# Side-chain swaps in a minibinder against a DUF600 family protein

The target, a DUF600 family protein from Gammaproteobacteria: MDIIEINAKVLALECGALSLEAVVEWADEIILKSEEPDIRLFDVSVAKNKNDAVVALHAFGCSKDPKSVAKEAFNLFVHALENNLTSYENVSQKLYEMSFEPNALLPDDNAKGPMMTYWDELDIANDGIYGDPDKIKNEMLSFLKKHES

The starting minibinder, 77 residues long: EFESMLNRIKNENIRERFIEAVEEAEKGGSESKVALGLEFYKGLDKLLDEGASDEALKELFDTYEEILEEIKEEEAQ

Structure prediction before any mutation:
């Protein structure tokens, strides 16, 4: 069980890329396979909503490797988008939030620009003002795949 | 770690039993002990959500502690 993976699951929960149920099952699986389970997983196992799960996961702390966290989160986002578990709008908003200093979560220094732009581009296109929503979604998915762990 | 669950338990004696259960879980154990601990923790959460009486909570702890001792006895053989 890895702090990078845990921090990435928080980001995925916050944008719907992981369901509460998936995180509870993940925690239960680790507990039941361990002879000395990490007691903090028990609070994940009983979380009633996404916010409670996020709080429980934060008890494990924060990684000192934000690039690896971002790459792992991108992997979760790709899986979720390809399986229609969340919307491109939800993920694009999370990407925007991840791009902000001083605590930016970037998989690569060159990723900041694209991460800052997809949410607004998609919003503008969905409103019929400018751009093609499907093209933006395809570009966003390709971008995520380029930078995932 | 368990502070959130502990804060939901008002009866002082039940709080002490919960603390003892956590200490037992921290020792680790067999698959049987771990499964019991998880089931107990989920049961406790459910009873507290339902506003269960102190008597219902005591019955849960009685059941947990009895099964735990049975497991310990079996594993000591």
């Amino acid at each position: 069980m890895d702090i990078i993976e845990i921090n990435a699951k928080v980001l995925a929960l916050e944008c719907g890329a992981l369901s509460l149920e998936a995180v509870v099952e993940w925690a239960d699986e680790i507990i039941l396979k361990s002879e000395e389970p990490d007691i903090r997983l028990f609070d994940v196992s009983v979380a009633k909503n996404k916010n409670d799960a996020v709080v429980a996961l934060h008890a494990f702390g924060c990684s000192k490797d934000p690039k690896s966290v971002a790459k792992e989160a991108f992997n979760l986002f790709v899986h979720a988008l390809e399986n229609n578990l969340t919307s491109y709008e939800n993920v694009s908003q999370k990407l925007y939030e991840m791009s902000f200093e001083p605590n930016a979560l970037l998989p690569d220094d060159n990723a900041k620009g694209p991460m800052m732009t997809y949410w607004d581009e998609l919003d503008i296109a969905n409103d019929g003002i400018y751009g093609d929503p499907d093209k933006i979604k395809n570009e966003m998915l390709s971008f995520l795949k380029k930078h995932e762990s | 770690e368990f502070e959130s669950m502990l804060n939901r338990i008002k009866n002082e004696n039940i709080r002490e039993r919960f603390i003892e259960a956590v200490e037992e879980a921290e020792k680790g154990g067999s698959e049987s002990k771990v499964a019991l601990g998880l089931e107990f923790y989920k049961g406790l959460d459910k009873l507290l959500d339902e506003g269960a009486s102190d008597e219902a909570l005591k019955e849960l702890f009685d059941t947990y502690e009895e099964i735990l001792e049975e497991i310990k006895e079996e594993e000591a053989q």

The target's site is mostly helical. It offers nonpolar side chains (V24, I31, L32, I39, F42, V46) among polar and charged ones (D28, R40, D43, S45), with loops contributing S34 through P37 and K48.

All structures and binding effects here come from computation, not from experiment. Each candidate makes one or more swaps in the best binder so far, the current lead, and is compared with it.

## F to Y at position 2

The binder's F2, in helix 1, rests against target I39 and F42. What does adding a hydroxyl do?

Result: Predicted affinity is about the same. Y2 gives up those contacts and only grazes target D43, and the swap is not kept.

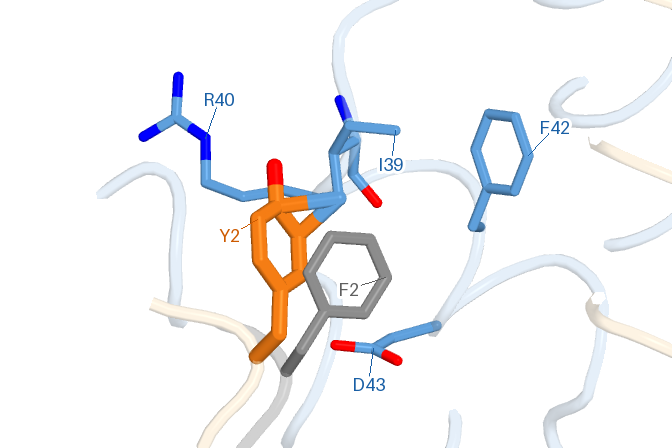
F to Y at position 2, with the old side chain gray, the new one orange, and target I39, R40, F42 and D43 blue. Each close-up shows one of several predicted models, with close polar atoms joined by dashes; the text counts only contacts that most of the models share.

## D to Y at position 49

In helix 3, binder D49 forms a salt bridge with target K48. Can an aromatic ring take its place?

Result: A large predicted loss, with no reliable binding pose. Losing the charge pair may be what costs this design.

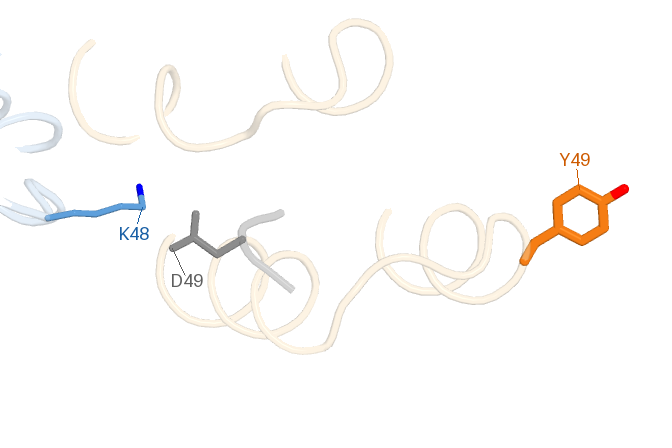
D to Y at position 49 beside target K48, overlaid on the earlier pose.

## Y to L at position 41

Binder Y41, in helix 3, lies against target F42, D43 and V46 and hydrogen-bonds to D43. How does leucine compare?

Result: The candidate ranks far lower and cannot be placed with confidence. Leucine has no hydroxyl for the hydrogen bond and probably covers less surface than the ring.

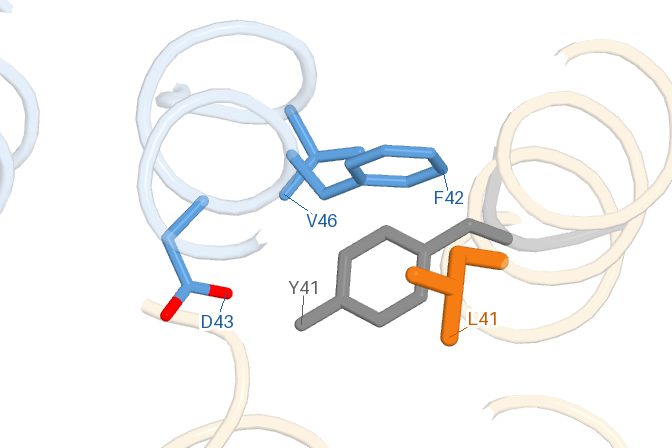
Y to L at position 41, laid onto the earlier pose, with target F42, D43 and V46.

## L to V at position 38

From helix 3, binder L38 reaches in among target D28, I31, L32 and F42. What happens with a smaller nonpolar residue?

Result: Binding is predicted to be much weaker, and the pose is uncertain. Valine is probably too short to fill this patch, and it is also less suited to helices.

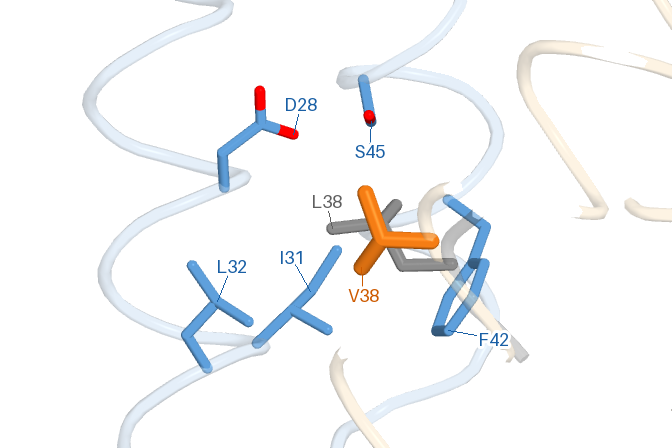
L to V at position 38 amid target D28, I31, L32, F42 and S45.

## G to N at position 29, V to K at position 34, D to K at position 45

Binder G29, in a loop, shares a backbone hydrogen bond with target E35. In helix 3, V34 touches target I31, E35 and P37, while D45 meets target V46 and pairs with K48. What if all three change?

Result: The swaps are predicted to destabilize the complex greatly, and no dependable pose emerges. Lysines near nonpolar surface and near target K48 are both plausible causes, but the effects cannot be separated.

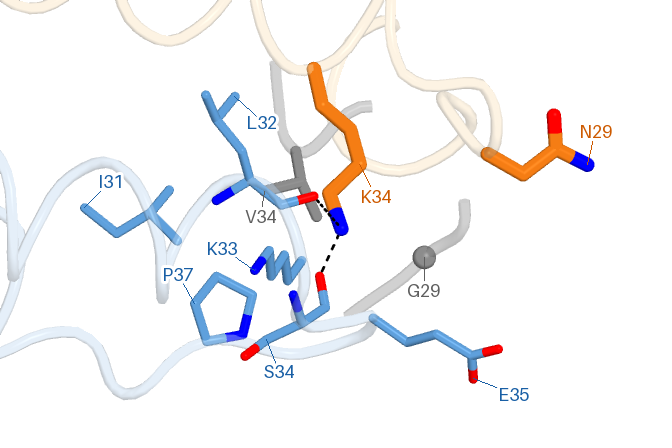
V to K at position 34 and G to N at position 29, with target I31 through E35 and P37.

## R to D at position 8

Binder R8, in helix 1, sits near target K48, another positive charge. How does a charge reversal fare?

Result: Predicted affinity is far lower, with no trustworthy pose. Removing a repulsion would be expected to help, so the contacts do not explain this.

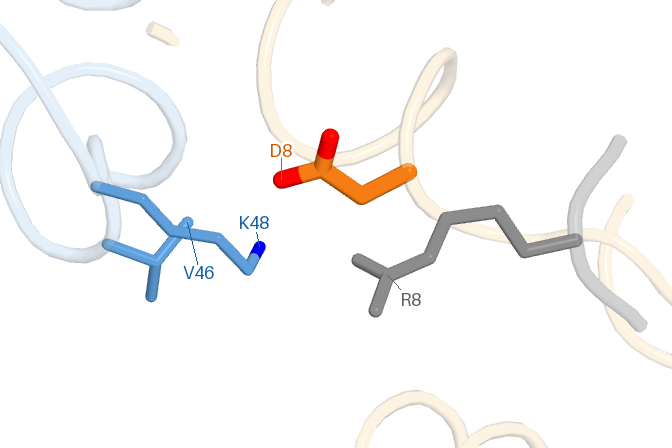
R to D at position 8 with target V46 and K48, superimposed on the earlier pose.

## G to L at position 37

Binder G37, in helix 3, only brushes target F42. What does a nonpolar side chain do here?

Result: It brings a large predicted loss and an unresolved pose. The helix may pass too close to the target to leave room for leucine.

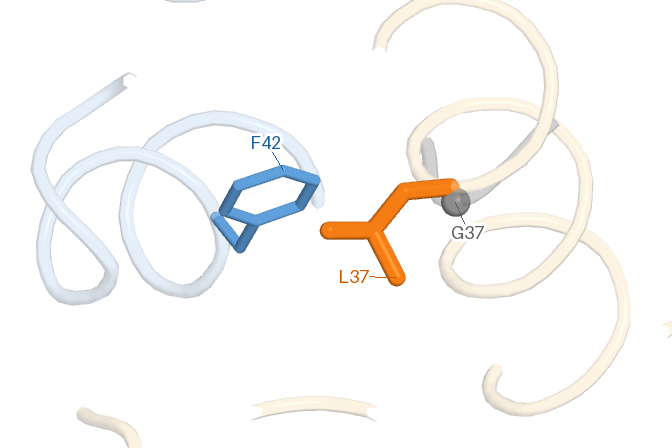
G to L at position 37 next to target F42.

## E to D at position 26

In helix 2, binder E26 leans on target I39. Does shortening it matter?

Result: The ranking hardly moves, so the current lead stays. D26 has no lasting target contact, and binder Y41 loses its packing against target D43, suggesting that neither contact contributes much.

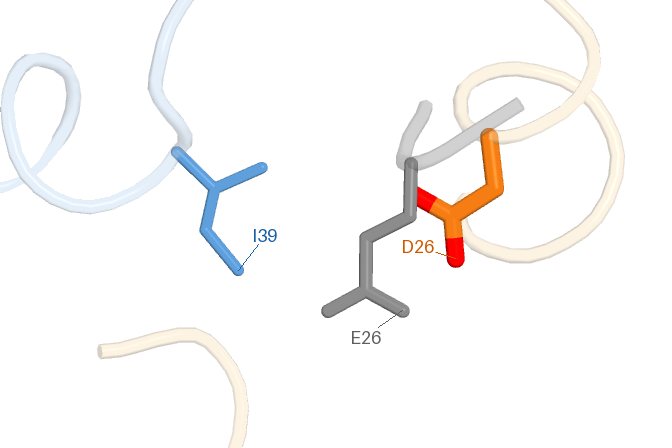
E to D at position 26 near target I39.

## V to L at position 34

Binder V34 nestles against target I31, E35 and P37. What is the effect of one more carbon?

Result: This candidate is predicted to bind more weakly, and its placement is unclear. The space beside the target's loop may suit compact valine better.

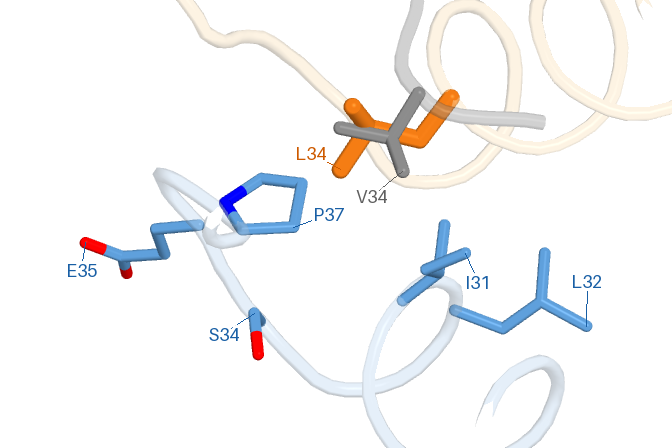
V to L at position 34 with target I31, L32, S34, E35 and P37.

## F to Y at position 2, E to A at position 23, L to Y at position 38

Binder F2 touches target I39 and F42, E23 in helix 2 has no stable partner, and L38 meets target D28, I31, L32 and F42. How does this combination rank?

Result: Far lower, without a convincing pose. Y2 alone is neutral, and a bulky tyrosine crowding position 38 is the likeliest cause, though that swap is not isolated.

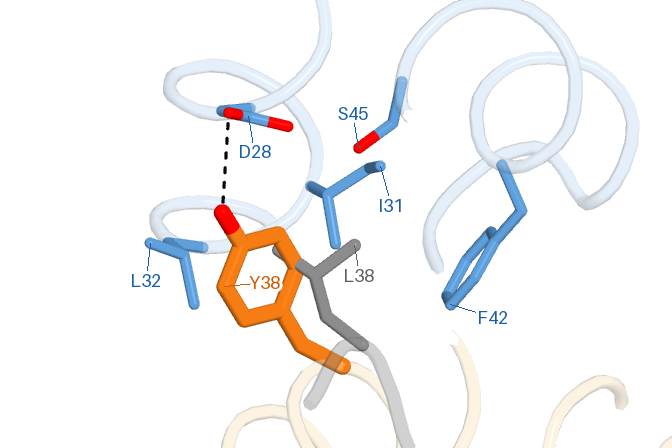
L to Y at position 38 among target D28, I31, L32, F42 and S45.

## A to L at position 25

Binder A25, in helix 2, makes only glancing contact with target I39. What follows from a longer side chain?

Result: A large predicted gain, making this the current lead. L25 settles against target I39 and F42, probably burying nonpolar surface that alanine cannot reach. That apparently outweighs the packing lost between binder Y41 and target D43, and between binder K42 and target S45.

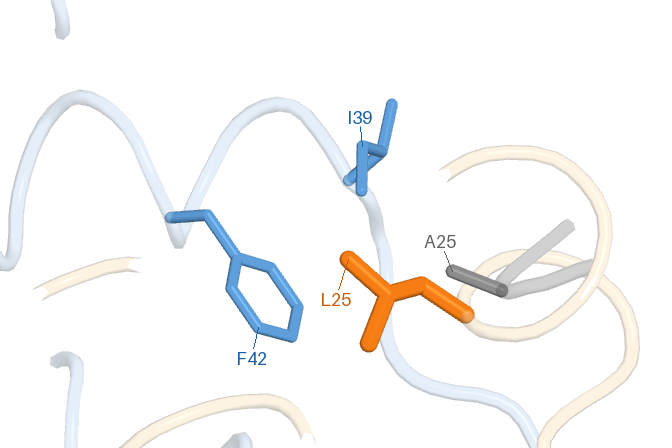
A to L at position 25 beside target I39 and F42.

## L to F at position 25, G to Y at position 28, D to W at position 45

Binder L25 covers target I39 and F42, loop residue G28 skims target E35 through P37, and D45 engages target V46 and K48. What do three aromatic rings do?

Result: Predicted affinity falls sharply, and no pose is well supported. Crowding or the loss of the D45 salt bridge could be responsible, but no single swap can be blamed.

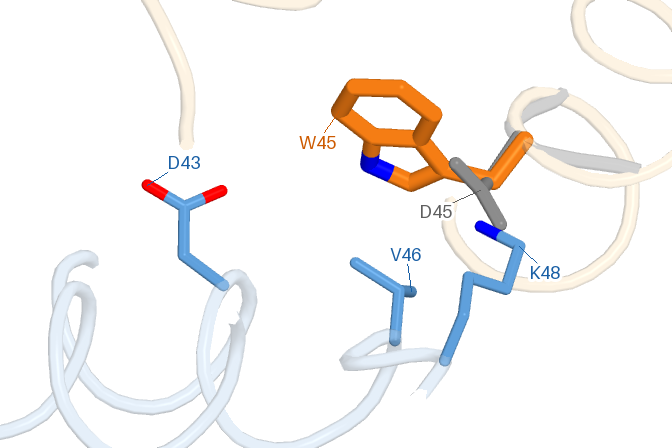
D to W at position 45, placed on the earlier pose, with target D43, V46 and K48.

## E to M at position 1

At the binder's N-terminus, E1 now lightly touches target I39, R40 and D43. How does methionine perform?

Result: The candidate is predicted to bind more tightly and becomes the current lead. M1 lies along target I39 and R40, where its flexible, nonpolar chain likely suits both the isoleucine and the arginine's hydrocarbon stem.

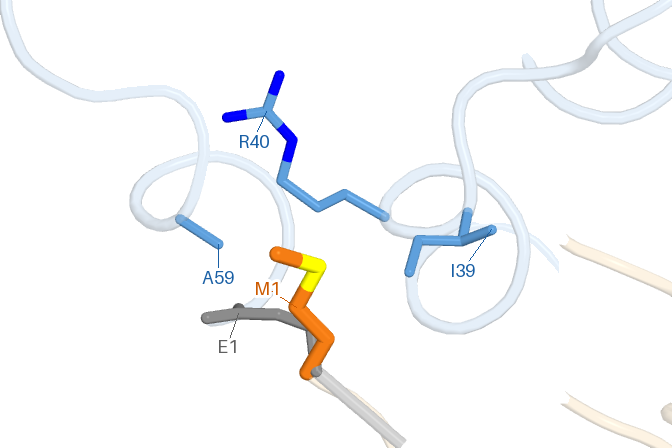
E to M at position 1 with target I39, R40 and A59.

## K to R at position 42

Binder K42, in helix 3, forms a salt bridge with target D28 and a hydrogen bond with S45. Are the two basic residues interchangeable?

Result: Arginine ranks far lower, despite keeping both interactions. Binder L38 loses contact with target D28, and binder F2 with target I39, while other contacts form, including binder V22 with I39. The larger group may shift the fit, but the contacts do not clearly explain so large a drop.

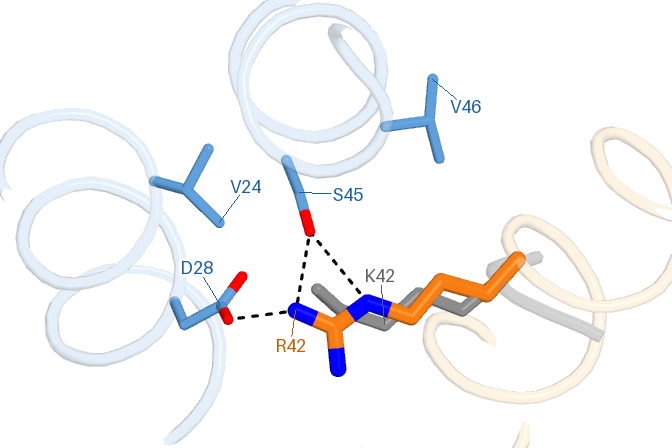
K to R at position 42 with target V24, D28, S45 and V46.

## G to S at position 28

Binder G28 just reaches target E35, E36 and P37. Does a small side chain make a difference?

Result: Serine is predicted to destabilize the complex substantially. S28 finds no steady partner, and binder M1 loses its packing against target I39. The binder's loop may need a backbone shape that glycine adopts more easily.

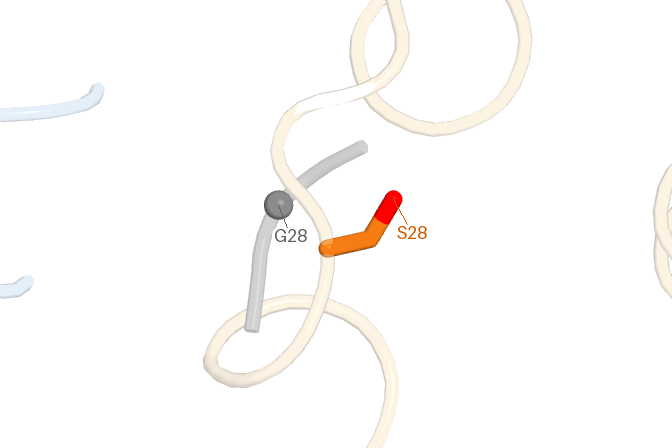
G to S at position 28, with the old binder laid onto the new pose and no target residue near enough to draw.

## F to Y at position 2, E to K at position 26, K to E at position 33

Binder F2 and E26 both touch target I39, while K33 in helix 3 has no persistent target contact. What comes of swapping them together?

Result: Predicted affinity is higher, and all three swaps join the current lead. Y2 makes a backbone hydrogen bond to target D43, K26 stays against target I39, and E33 still has no steady target contact. Lysine may suit the acidic target loop nearby, but no swap can be credited alone.

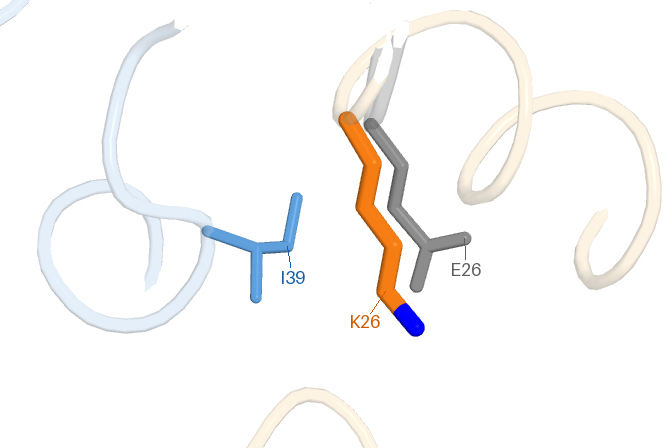
E to K at position 26 beside target I39.

## D to L at position 45

Binder D45 touches target V46 and forms a salt bridge with K48. How does a nonpolar residue of similar size fare?

Result: The candidate is predicted to bind far more weakly, and its pose is in doubt. The charge pair probably matters more than any added packing against target V46.

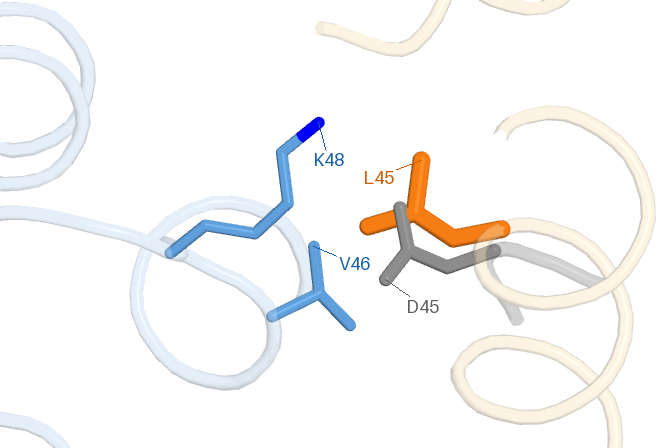
D to L at position 45 with target V46 and K48.

## D to Y at position 49, in the current lead

Binder D49 still lies against target K48 and pairs with its charge. What does tyrosine do in this background?

Result: The ranking is essentially unchanged, so D49 stays. Y49 keeps contact with target K48 without the salt bridge. The same swap is very costly in the starting design, so the interface may now depend less on this pair.

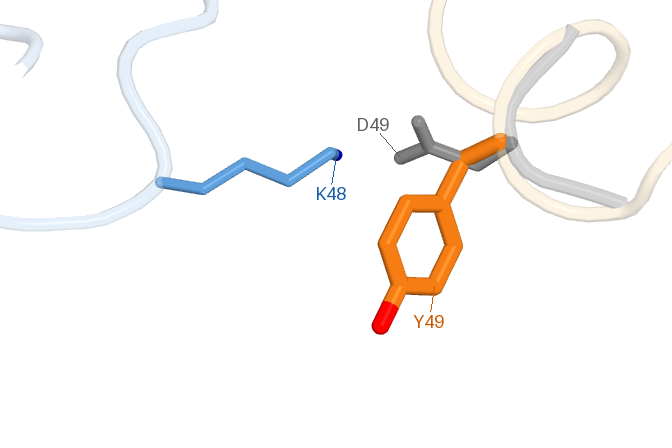
D to Y at position 49 next to target K48.

## The final design

The overall best ranks far higher than the start and has a confidently predicted interface. It carries the new residues M1, Y2, L25, K26 and E33.

Its sequence: MYESMLNRIKNENIRERFIEAVEELKKGGSESEVALGLEFYKGLDKLLDEGASDEALKELFDTYEEILEEIKEEEAQ

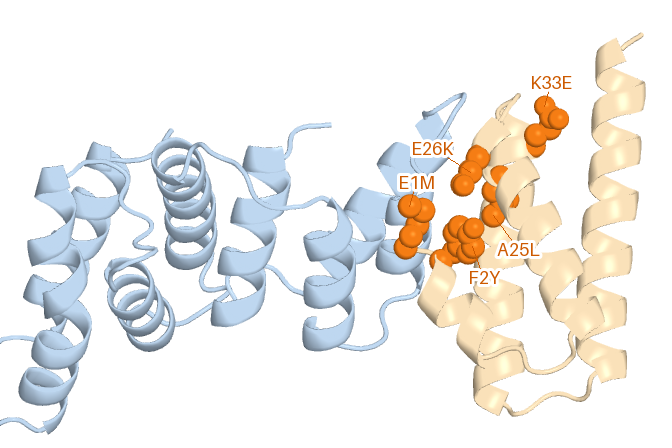
The whole final complex, with the target pale blue, the binder pale orange, and side chains that differ from the start as orange spheres.

## What does this target want from a binder?

The predictions favor well-fitted nonpolar cover for target I31, L32, I39 and F42. On the binder, that means leucine at 25 and 38, compact valine at 34 and methionine at 1, with Y41 adding a ring against target F42 and V46 and a hydrogen bond to D43. Binder Y2, K26 and E33 are favored as a set.

Around this core, the predictions favor specific charge pairs: binder K42 with target D28, and binder D45 with target K48. A second acid at binder position 49 matters in the starting design but appears dispensable in the final one.

They disfavor replacing the binder's glycines at 28 and 37, resizing V34 or L38, and removing the ring at 41 or the acid at 45. Even chemically sensible swaps, such as K to R at position 42 or R to D at position 8, can bring large predicted losses.